Scientist: The target is a STAS domain-containing protein from Terrabacteria group bacterium ANGP1: MMDPLAAVRVILKGDVVVASLEGEVDLSNARDIREDILGSIPNTATGLILDLTNTSYLDSQGIQVLLDVTELLGVRHQRIRLIVPKDALIRQVLSLTSLLSALALDQTMEDALANFQAADL

The starting binder is an antibody Fv: VH: QVQLVESGGGVVQPGRSLRLSCAASGFTFSSSFMHWVRQAPGKGLEWVAIIYPSGSETYYADSVKGRFTISRDNSKNTLHLQMNSLRAEDTAIYYCARELRISFGGPDKSDSDVWGQGTTVTVSS VL: QSVLTQPPSVSEAPRQRVTISCSGSSSNFEKLLINWYQQFPGKAPKLLIYYNKLRSSGVSDRFSGSKSGTSASLAISGLQSEDEAYYYCAADIPFDPPHVFGGGTKLTVL

A model of the two together, with the target as the first chain:
Amino acid sequence: MMDPLAAVRVILKGDVVVASLEGEVDLSNARDIREDILGSIPNTATGLILDLTNTSYLDSQGIQVLLDVTELLGVRHQRIRLIVPKDALIRQVLSLTSLLSALALDQTMEDALANFQAADL
Amino acid sequence: QVQLVESGGGVVQPGRSLRLSCAASGFTFSSSFMHWVRQAPGKGLEWVAIIYPSGSETYYADSVKGRFTISRDNSKNTLHLQMNSLRAEDTAIYYCARELRISFGGPDKSDSDVWGQGTTVTVSS
Amino acid sequence: QSVLTQPPSVSEAPRQRVTISCSGSSSNFEKLLINWYQQFPGKAPKLLIYYNKLRSSGVSDRFSGSKSGTSASLAISGLQSEDEAYYYCAADIPFDPPHVFGGGTKLTVL
């Protein structure tokens, strides 16, 4: 059996979904990854923490996954936070415009959980 | 150094066939999406076809669907374009190109795409 | 529909600033990540700007990209005669294999 190019692992922490994306996202799997993330988020969830710590590669299609998930969660009034490594090139790409204003970036799971809970209060 | 070199262009009559090749070096060819892009004389760039890294999936522009076949041999680091039922409007310079990739969270990798210098196909009576 | 439209030509004097526009339908265009290529006659295209705004390695900071809802722009400041070339905007179709190129813009340095 061949290992998938990427995997999405999901856990619930209270009413927040934590999805960890491991591996590479490109045109070959972007649709599947998008559907895996979105399908893991019940209507009742406050939002999503998407952990990219073990993501090794994104192309433009991987970035489209982030944009689509952000847009859909916004429509559903659900929040999103991303865990992104400090020196990752993707931070420069995300500095473009409205995506950063709709997203919150954290460096660790601990910070993401704390910041998510603070926003609830 | 990263390099792509096209070959196999030439002058052919309409209805005939031609096979282009692209030799790749300096990068992991088997991990890359590869494209053919063409440019008719005095015209802009037109995407022609894409092939997945394993060769498992291929897609074509409507203008060439059913006539052209993209393929790859990862053991030889080569990309191919089989062009059948050639028409005058297929006259162009044909480039092979590697899809842009950007590393995430790891050591820097090249963030530029790579294009060959092109090979010319002329379809004329 | 992912047709990208560019003016066929632009001209400007040396040392001045020029912009080259790229537009598409507003609903699809907002989701596109626009790349910009420079092409000299007889040469392969060279990537200048990717994902709307990022400069490719080795590209002068005289080149900059921007994007708003219905339009993207490539700006070239401090124009030099060696900037005279064709410039193409391009994008991947989201979640689809096709790529699309604008028609290209010839830049003339007067």
């Amino acid at each position: 059996m061949m290992d998938p190019l990427a995997a999405v692992r999901v856990i619930l922490k209270g009413d927040v979904v934590v999805a960890s994306l491991e591996g590479e996202v490109d045109l070959s799997n972007a649709r599947d990854i998008r559907e895996d993330i979105l399908g893991s988020i019940p209507n009742t969830a406050t939002g999503l923490i998407l952990d990219l710590t073990n993501t090794s590669y994104l192309d433009s299609q991987g970035i489209q996954v982030l944009l689509d998930v952000t847009e859909l969660l916004g429509v559903r009034h659900q929040r999103i936070r991303l865990i992104v490594p400090k020196d990752a090139l993707i931070r420069q790409v995300l500095s473009l415009t409205s995506l950063l204003s709709a997203l919150a970036l954290d460096q660790t799971m601990e910070d993401a959980l704390a910041n998510f809970q603070a926003a609830d209060l | 150094q990263v390099q792509l070199v096209e070959s196999g262009g030439g002058v052919v009559q309409p209805g005939r066939s031609l096979r282009l090749s692209c030799a790749a070096s300096g990068f992991t060819f088997s991990s890359s999406f590869m494209h053919w892009v063409r440019q008719a004389p005095g015209k802009g760039l037109e995407w022609v076809a894409i092939i997945y890294p394993s060769g498992s999936e291929t897609y074509y522009a409507d203008s060439v669907k059913g006539r052209f076949t993209i393929s790859r041999d990862n053991s030889k680091n080569t990309l191919h374009l089989q062009m059948n039922s050639l028409r005058a409007e297929d006259t162009a310079i044909y480039y092979c190109a590697r899809e842009l990739r950007i590393s995430f969270g790891g050591p820097d990798k090249s963030d530029s795409d790579v294009w060959g210098q092109g090979t010319t196909v002329t379809v004329s009576s | 529909q992912s047709v990208l439209t560019q003016p066929p030509s632009v001209s400007e004097a040396p040392r001045q600033r020029v912009t080259i526009s790229c537009s598409g339908s507003s609903s699809n265009f907002e989701k596109l990540l626009i790349n910009w290529y420079q092409q000299f006659p007889g040469k392969a295209p060279k990537l200048l700007i990717y994902y709307n705004k990022l400069r490719s390695s080795g590209v002068s900071d005289r080149f900059s990209g921007s994007k708003s809802g219905t339009s993207a722009s490539l700006a070239i400041s401090g124009l030099q005669s060696e900037d005279e070339a064709y410039y193409y905007c391009a994008a991947d179709i989201p979640f689809d294999p096709p790529h699309v190129f604008g028609g290209g813009t010839k830049l003339t340095v007067l």

Where do they meet?

Colleague: Every structure and binding effect I describe is computed, not measured. Numbering is sequential along each chain, and residues without a heavy-chain or light-chain label are the target's.

Heavy-chain CDR3 lies along the target loop from Thr55 to Leu58, reaching hydrophobic Leu52 and Ile90. The light chain covers helical surfaces, including acidic Asp68 and Glu71 and nonpolar Val93 and Leu96. Both chains touch Leu27.

Scientist: What does heavy-chain Pro107Asn do?

Colleague: The design ranks about level with the start, so proline stays. Neither residue holds a steady target contact from this CDR3 position, and nearby contacts shift without a net benefit.

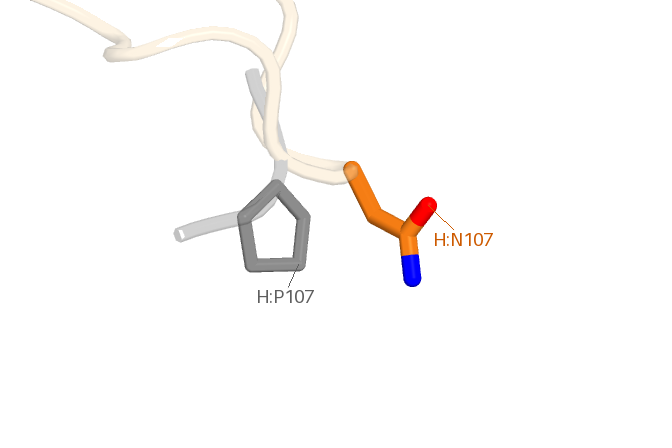
Heavy-chain Pro107Asn, with the old binder laid onto the new pose, the old side chain gray and the new orange; target residues, otherwise blue, are too distant to appear. Only one of the repeated predictions is pictured each time, with dashes for its possible hydrogen bonds; only those that persist from model to model count as bonds in the text.

Scientist: And heavy-chain Phe104Leu with Lys109Asn?

Colleague: The pair is predicted to improve binding, giving the best design so far. Leucine keeps phenylalanine's contacts with Leu52, Thr55, Leu58 and Ile90 and its backbone hydrogen bond to Ser56, while giving up Tyr57, Val84 and Pro85. Heavy-chain Gly105 and Gly106 gain backbone bonds to Ser56, so a smaller side chain may let the loop settle. Heavy-chain position 109 has no steady contact either way, but its contribution cannot be separated out.

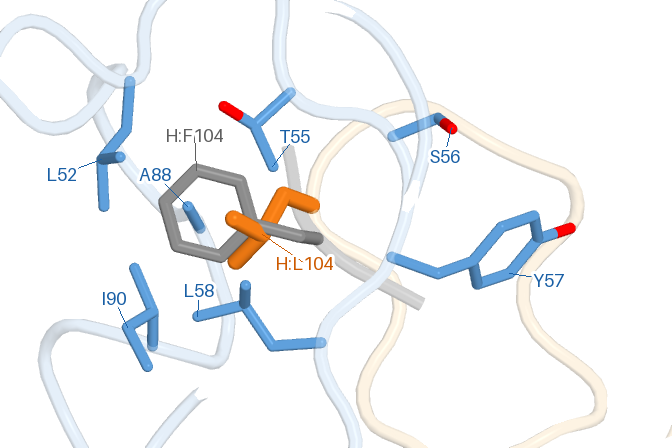
Heavy-chain Phe104Leu among target Leu52, Thr55, Ser56, Leu58 and Ile90.

Scientist: What about light-chain Lys31Arg and Asp96Ser?

Colleague: This design ranks higher, and both substitutions carry forward. In CDR1, lysine forms a salt bridge with Glu71. Arginine pairs with Asp68 too, touches Leu99 and makes a backbone hydrogen bond to Gln64. Its broad charged group plausibly suits the neighboring acids. In CDR3, serine gives up aspartate's salt bridge to target Arg31 and only grazes Leu27 and Gln61. The recently gained heavy-chain glycine bonds also disappear, so the pair brings a trade of contacts.

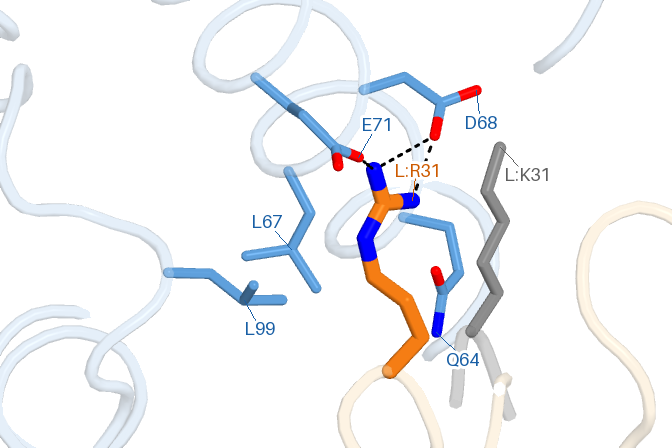
Light-chain Lys31Arg beside target Gln64, Asp68, Glu71 and Leu99.

Scientist: How does heavy-chain Tyr52Trp fare?

Colleague: It scores below the best design so far, so tyrosine stays. Both rings rest against Leu27 and Ser28 from CDR2, and the contacts do not explain the difference.

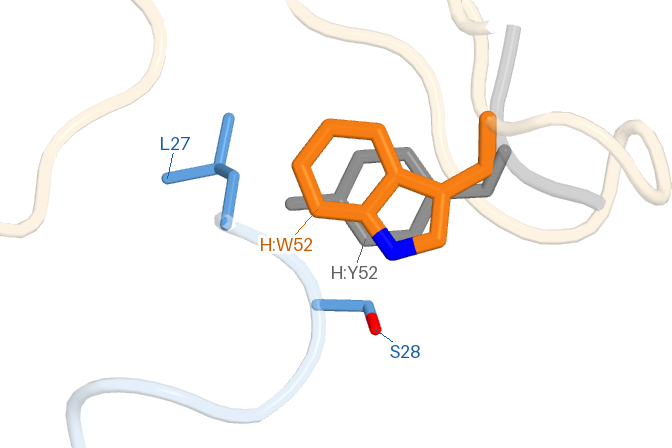
Heavy-chain Tyr52Trp beside target Leu27 and Ser28.

Scientist: Suppose heavy-chain Ile102Glu comes with Leu104Ile?

Colleague: That design ranks far lower and is dropped. Beforehand, heavy-chain Ile102 and Leu104 both contact Leu58 and Ile90; afterward, the antibody cannot be placed reliably. A charge against that hydrophobic surface could be costly, though the altered branching of the other side chain may also matter.

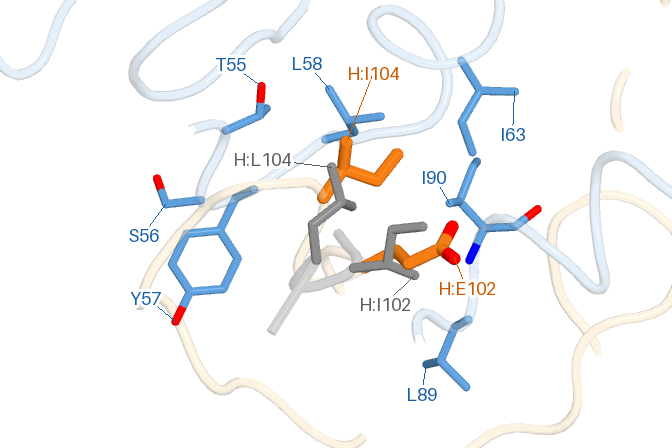
Heavy-chain Ile102Glu and Leu104Ile laid onto the earlier design's pose, near target Thr55, Leu58, Ile63 and Ile90.

Scientist: What happens with light-chain Lys53Ile?

Colleague: It is expected to be a stronger binder and becomes the best design so far. In CDR2, lysine touches only Leu96, whereas isoleucine also meets Gln92 and Val93. A branched hydrocarbon probably fits this largely nonpolar helix face better. Elsewhere, heavy-chain Gly106 and Pro107 gain backbone hydrogen bonds to Ser56 and Tyr57, respectively.

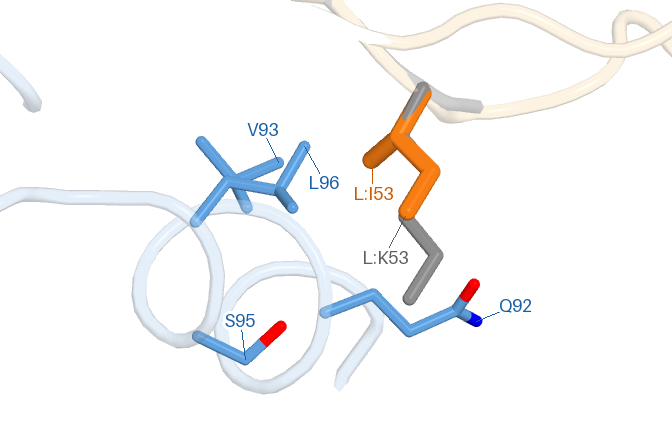
Light-chain Lys53Ile beside target Gln92, Val93 and Leu96.

Scientist: And heavy-chain Asn109Val?

Colleague: The ranking is essentially unchanged, and asparagine remains. Neither side chain engages the target consistently, so the added hydrophobicity seems to have nothing to act on.

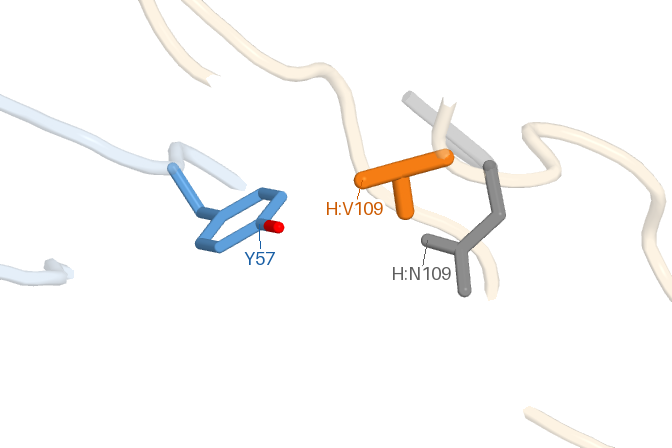
Heavy-chain Asn109Val near target Tyr57.

Scientist: What follows from light-chain Pro94His plus Phe95Gly?

Colleague: The design is far inferior by the score, and neither is kept. In CDR3, proline lies against Gln64, while phenylalanine spans target Ala30, Arg31, Gln64, Val65 and Asp68. The variant has no dependable binding arrangement. Losing proline's rigidity, the broad aromatic contact or both could account for that.

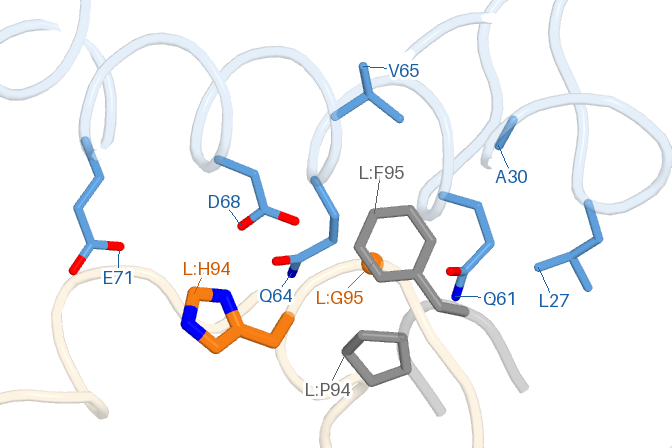
Light-chain Pro94His and Phe95Gly near target Ala30, Gln64, Val65 and Asp68.

Scientist: How about heavy-chain Ile102Phe with Leu104Ile?

Colleague: Together they are predicted to impair binding and are set aside. Phenylalanine preserves the backbone bond to Leu58 and the contact with Ile90, adding Ile63. The new isoleucine still meets Thr55, Ser56 and Leu58 but loses Leu52 and Ile90. Branching nearer the backbone may shorten its reach, although neither substitution is tested alone.

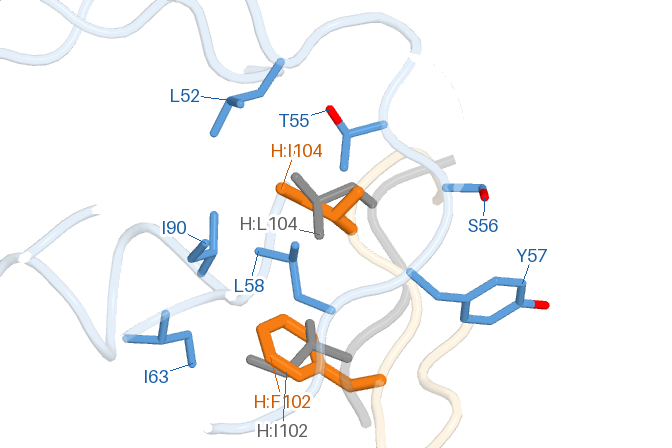
Heavy-chain Ile102Phe and Leu104Ile among target Leu52, Leu58, Ile63 and Ile90.

Scientist: What does light-chain Ile93Gly do?

Colleague: It scores far below the best design so far, so isoleucine stays. The backbone hydrogen bond to Gln61 survives, but light-chain Asp92 loses its own bond to Gln61, light-chain Phe95 loses Ala30, and heavy-chain Leu104 loses Leu52. I infer that isoleucine supports the shape of light-chain CDR3, which flexible glycine may loosen.

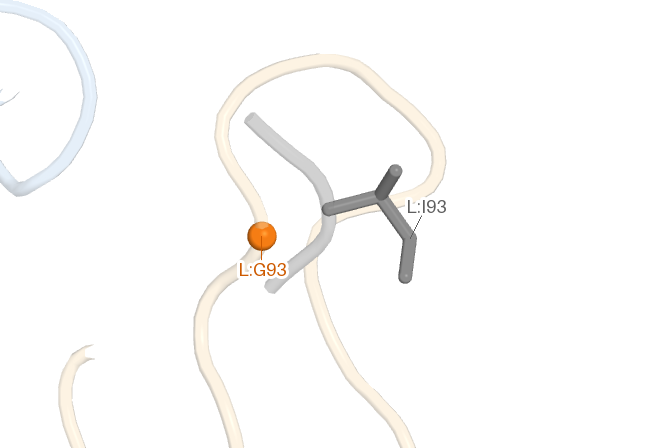
Light-chain Ile93Gly, with no target residue near enough to draw.

Scientist: And light-chain Pro94His by itself?

Colleague: It ranks far lower and is discarded. Proline's contact with Gln64 gives way to an uncertain placement of the whole antibody, perhaps because its ring normally constrains the loop. This substitution alone is enough for a large drop, so the separate cost of light-chain Phe95Gly remains unknown.

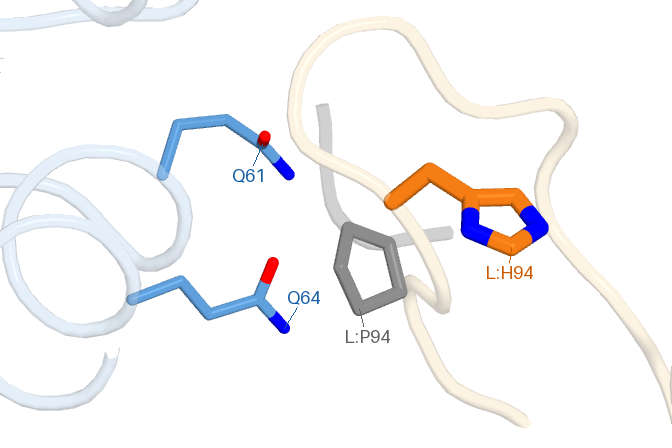
Light-chain Pro94His near target Gln61 and Gln64.

Scientist: What about heavy-chain Tyr52His?

Colleague: A much weaker binder is expected, and tyrosine is retained. Histidine hydrogen-bonds to Asp26 but gives up the packing against Leu27 and Ser28, which heavy-chain Phe33 also loses. Since tryptophan ranks lower too, this spot seems to prefer tyrosine's particular size and shape.

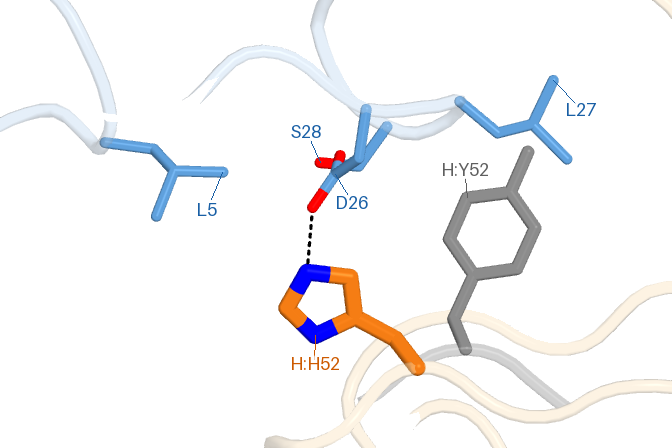
Heavy-chain Tyr52His beside target Asp26, Leu27 and Ser28.

Scientist: And heavy-chain Tyr52His combined with light-chain Leu54Val?

Colleague: This also scores far below the best design so far, and neither carries forward. Histidine again trades packing for a hydrogen bond, now to Ser28. The shorter valine keeps Val93 but loses leucine's contacts with Leu89 and Gln92. Histidine already causes a large drop alone, so valine's effect is unclear.

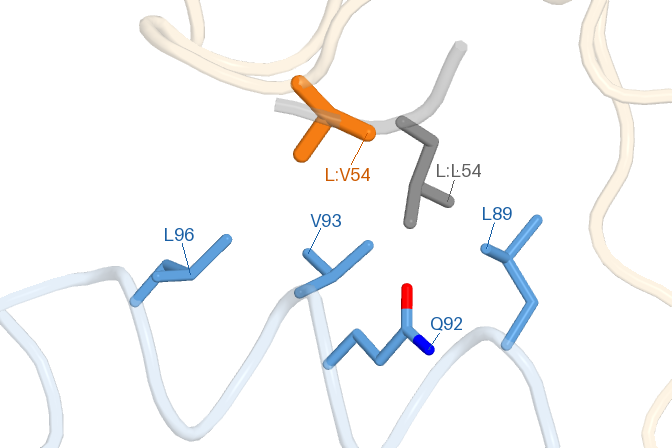
Light-chain Leu54Val near target Leu89, Gln92 and Val93.

Scientist: How do light-chain Ile53Leu and Asp92Tyr compare?

Colleague: The design is inferior by the score and is not adopted. Leucine touches Leu96 but loses Gln92 and Val93. Tyrosine rests against Ser60, replacing aspartate's hydrogen bonds to Ser60 and Gln61. Either the poorer helix coverage or the missing polar bonds could be responsible.

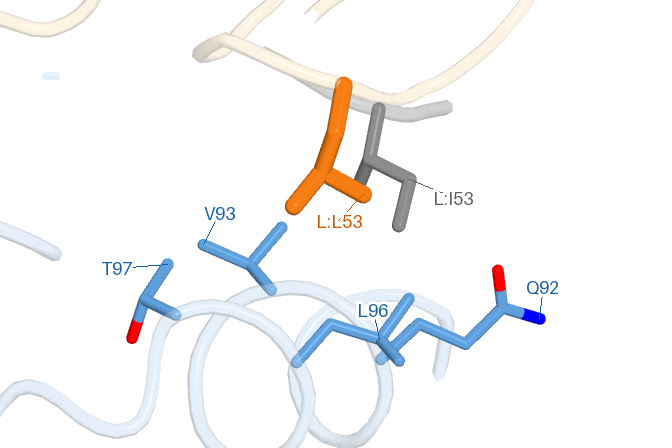
Light-chain Ile53Leu near target Gln92, Val93 and Leu96.

Scientist: What happens with heavy-chain Ser103Leu and light-chain Pro94Thr?

Colleague: They are predicted to impair binding severely, and both are dropped. Serine originally contacts Tyr57 and proline contacts Gln64, but the variant yields no trustworthy complex. That fits a structural role for proline, though the bulkier leucine may contribute.

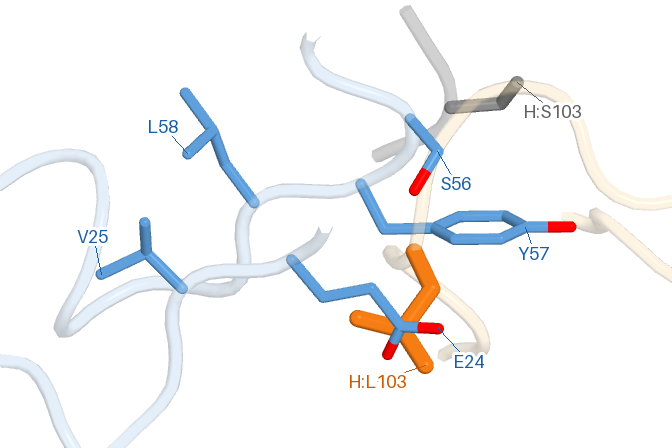
Heavy-chain Ser103Leu laid onto the earlier design's pose, near target Glu24, Ser56, Tyr57 and Leu58.

Scientist: Which design is best overall?

Colleague: The one with heavy-chain Phe104Leu and Lys109Asn plus light-chain Lys31Arg, Lys53Ile and Asp96Ser. It ranks far higher than the start, with a confidently predicted interface: VH: QVQLVESGGGVVQPGRSLRLSCAASGFTFSSSFMHWVRQAPGKGLEWVAIIYPSGSETYYADSVKGRFTISRDNSKNTLHLQMNSLRAEDTAIYYCARELRISLGGPDNSDSDVWGQGTTVTVSS VL: QSVLTQPPSVSEAPRQRVTISCSGSSSNFERLLINWYQQFPGKAPKLLIYYNILRSSGVSDRFSGSKSGTSASLAISGLQSEDEAYYYCAADIPFSPPHVFGGGTKLTVL

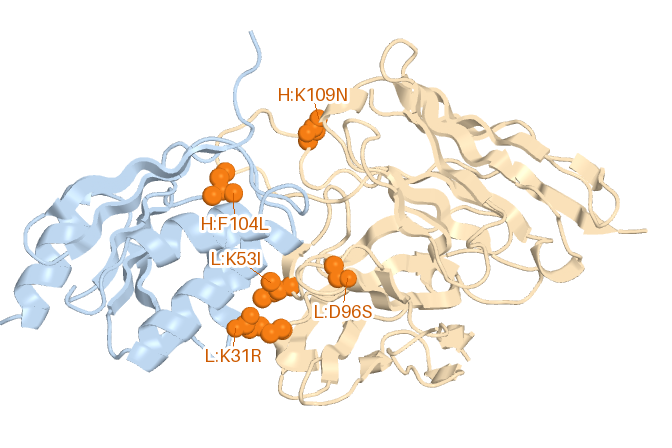
The whole final complex, with the target pale blue, the binder pale orange and side chains that differ from the start as orange spheres.

Scientist: So what does this target want from a binder?

Colleague: The predictions favor closely fitting aliphatic side chains on its hydrophobic patches. Heavy-chain Ile102 and Leu104 meet Ile90 while their backbones pair with Leu58 and Ser56, and light-chain Ile53 and Leu54 cover the helix around Val93. The favored design also offers light-chain Arg31 to acidic Asp68 and Glu71, light-chain Asp92 to polar Ser60 and Gln61, and the ring of light-chain Phe95 to the surface around Val65.

Single substitutions give the clearest support for heavy-chain Tyr52 and light-chain Ile53, Ile93 and Pro94, the last two probably as loop supports. The predictions disfavor loosening that loop or trading the tyrosine's packing for a hydrogen bond. Less certainly, they argue against placing charge beside Leu58 and Ile90, and even a swap between leucine and isoleucine can forfeit modelled contacts.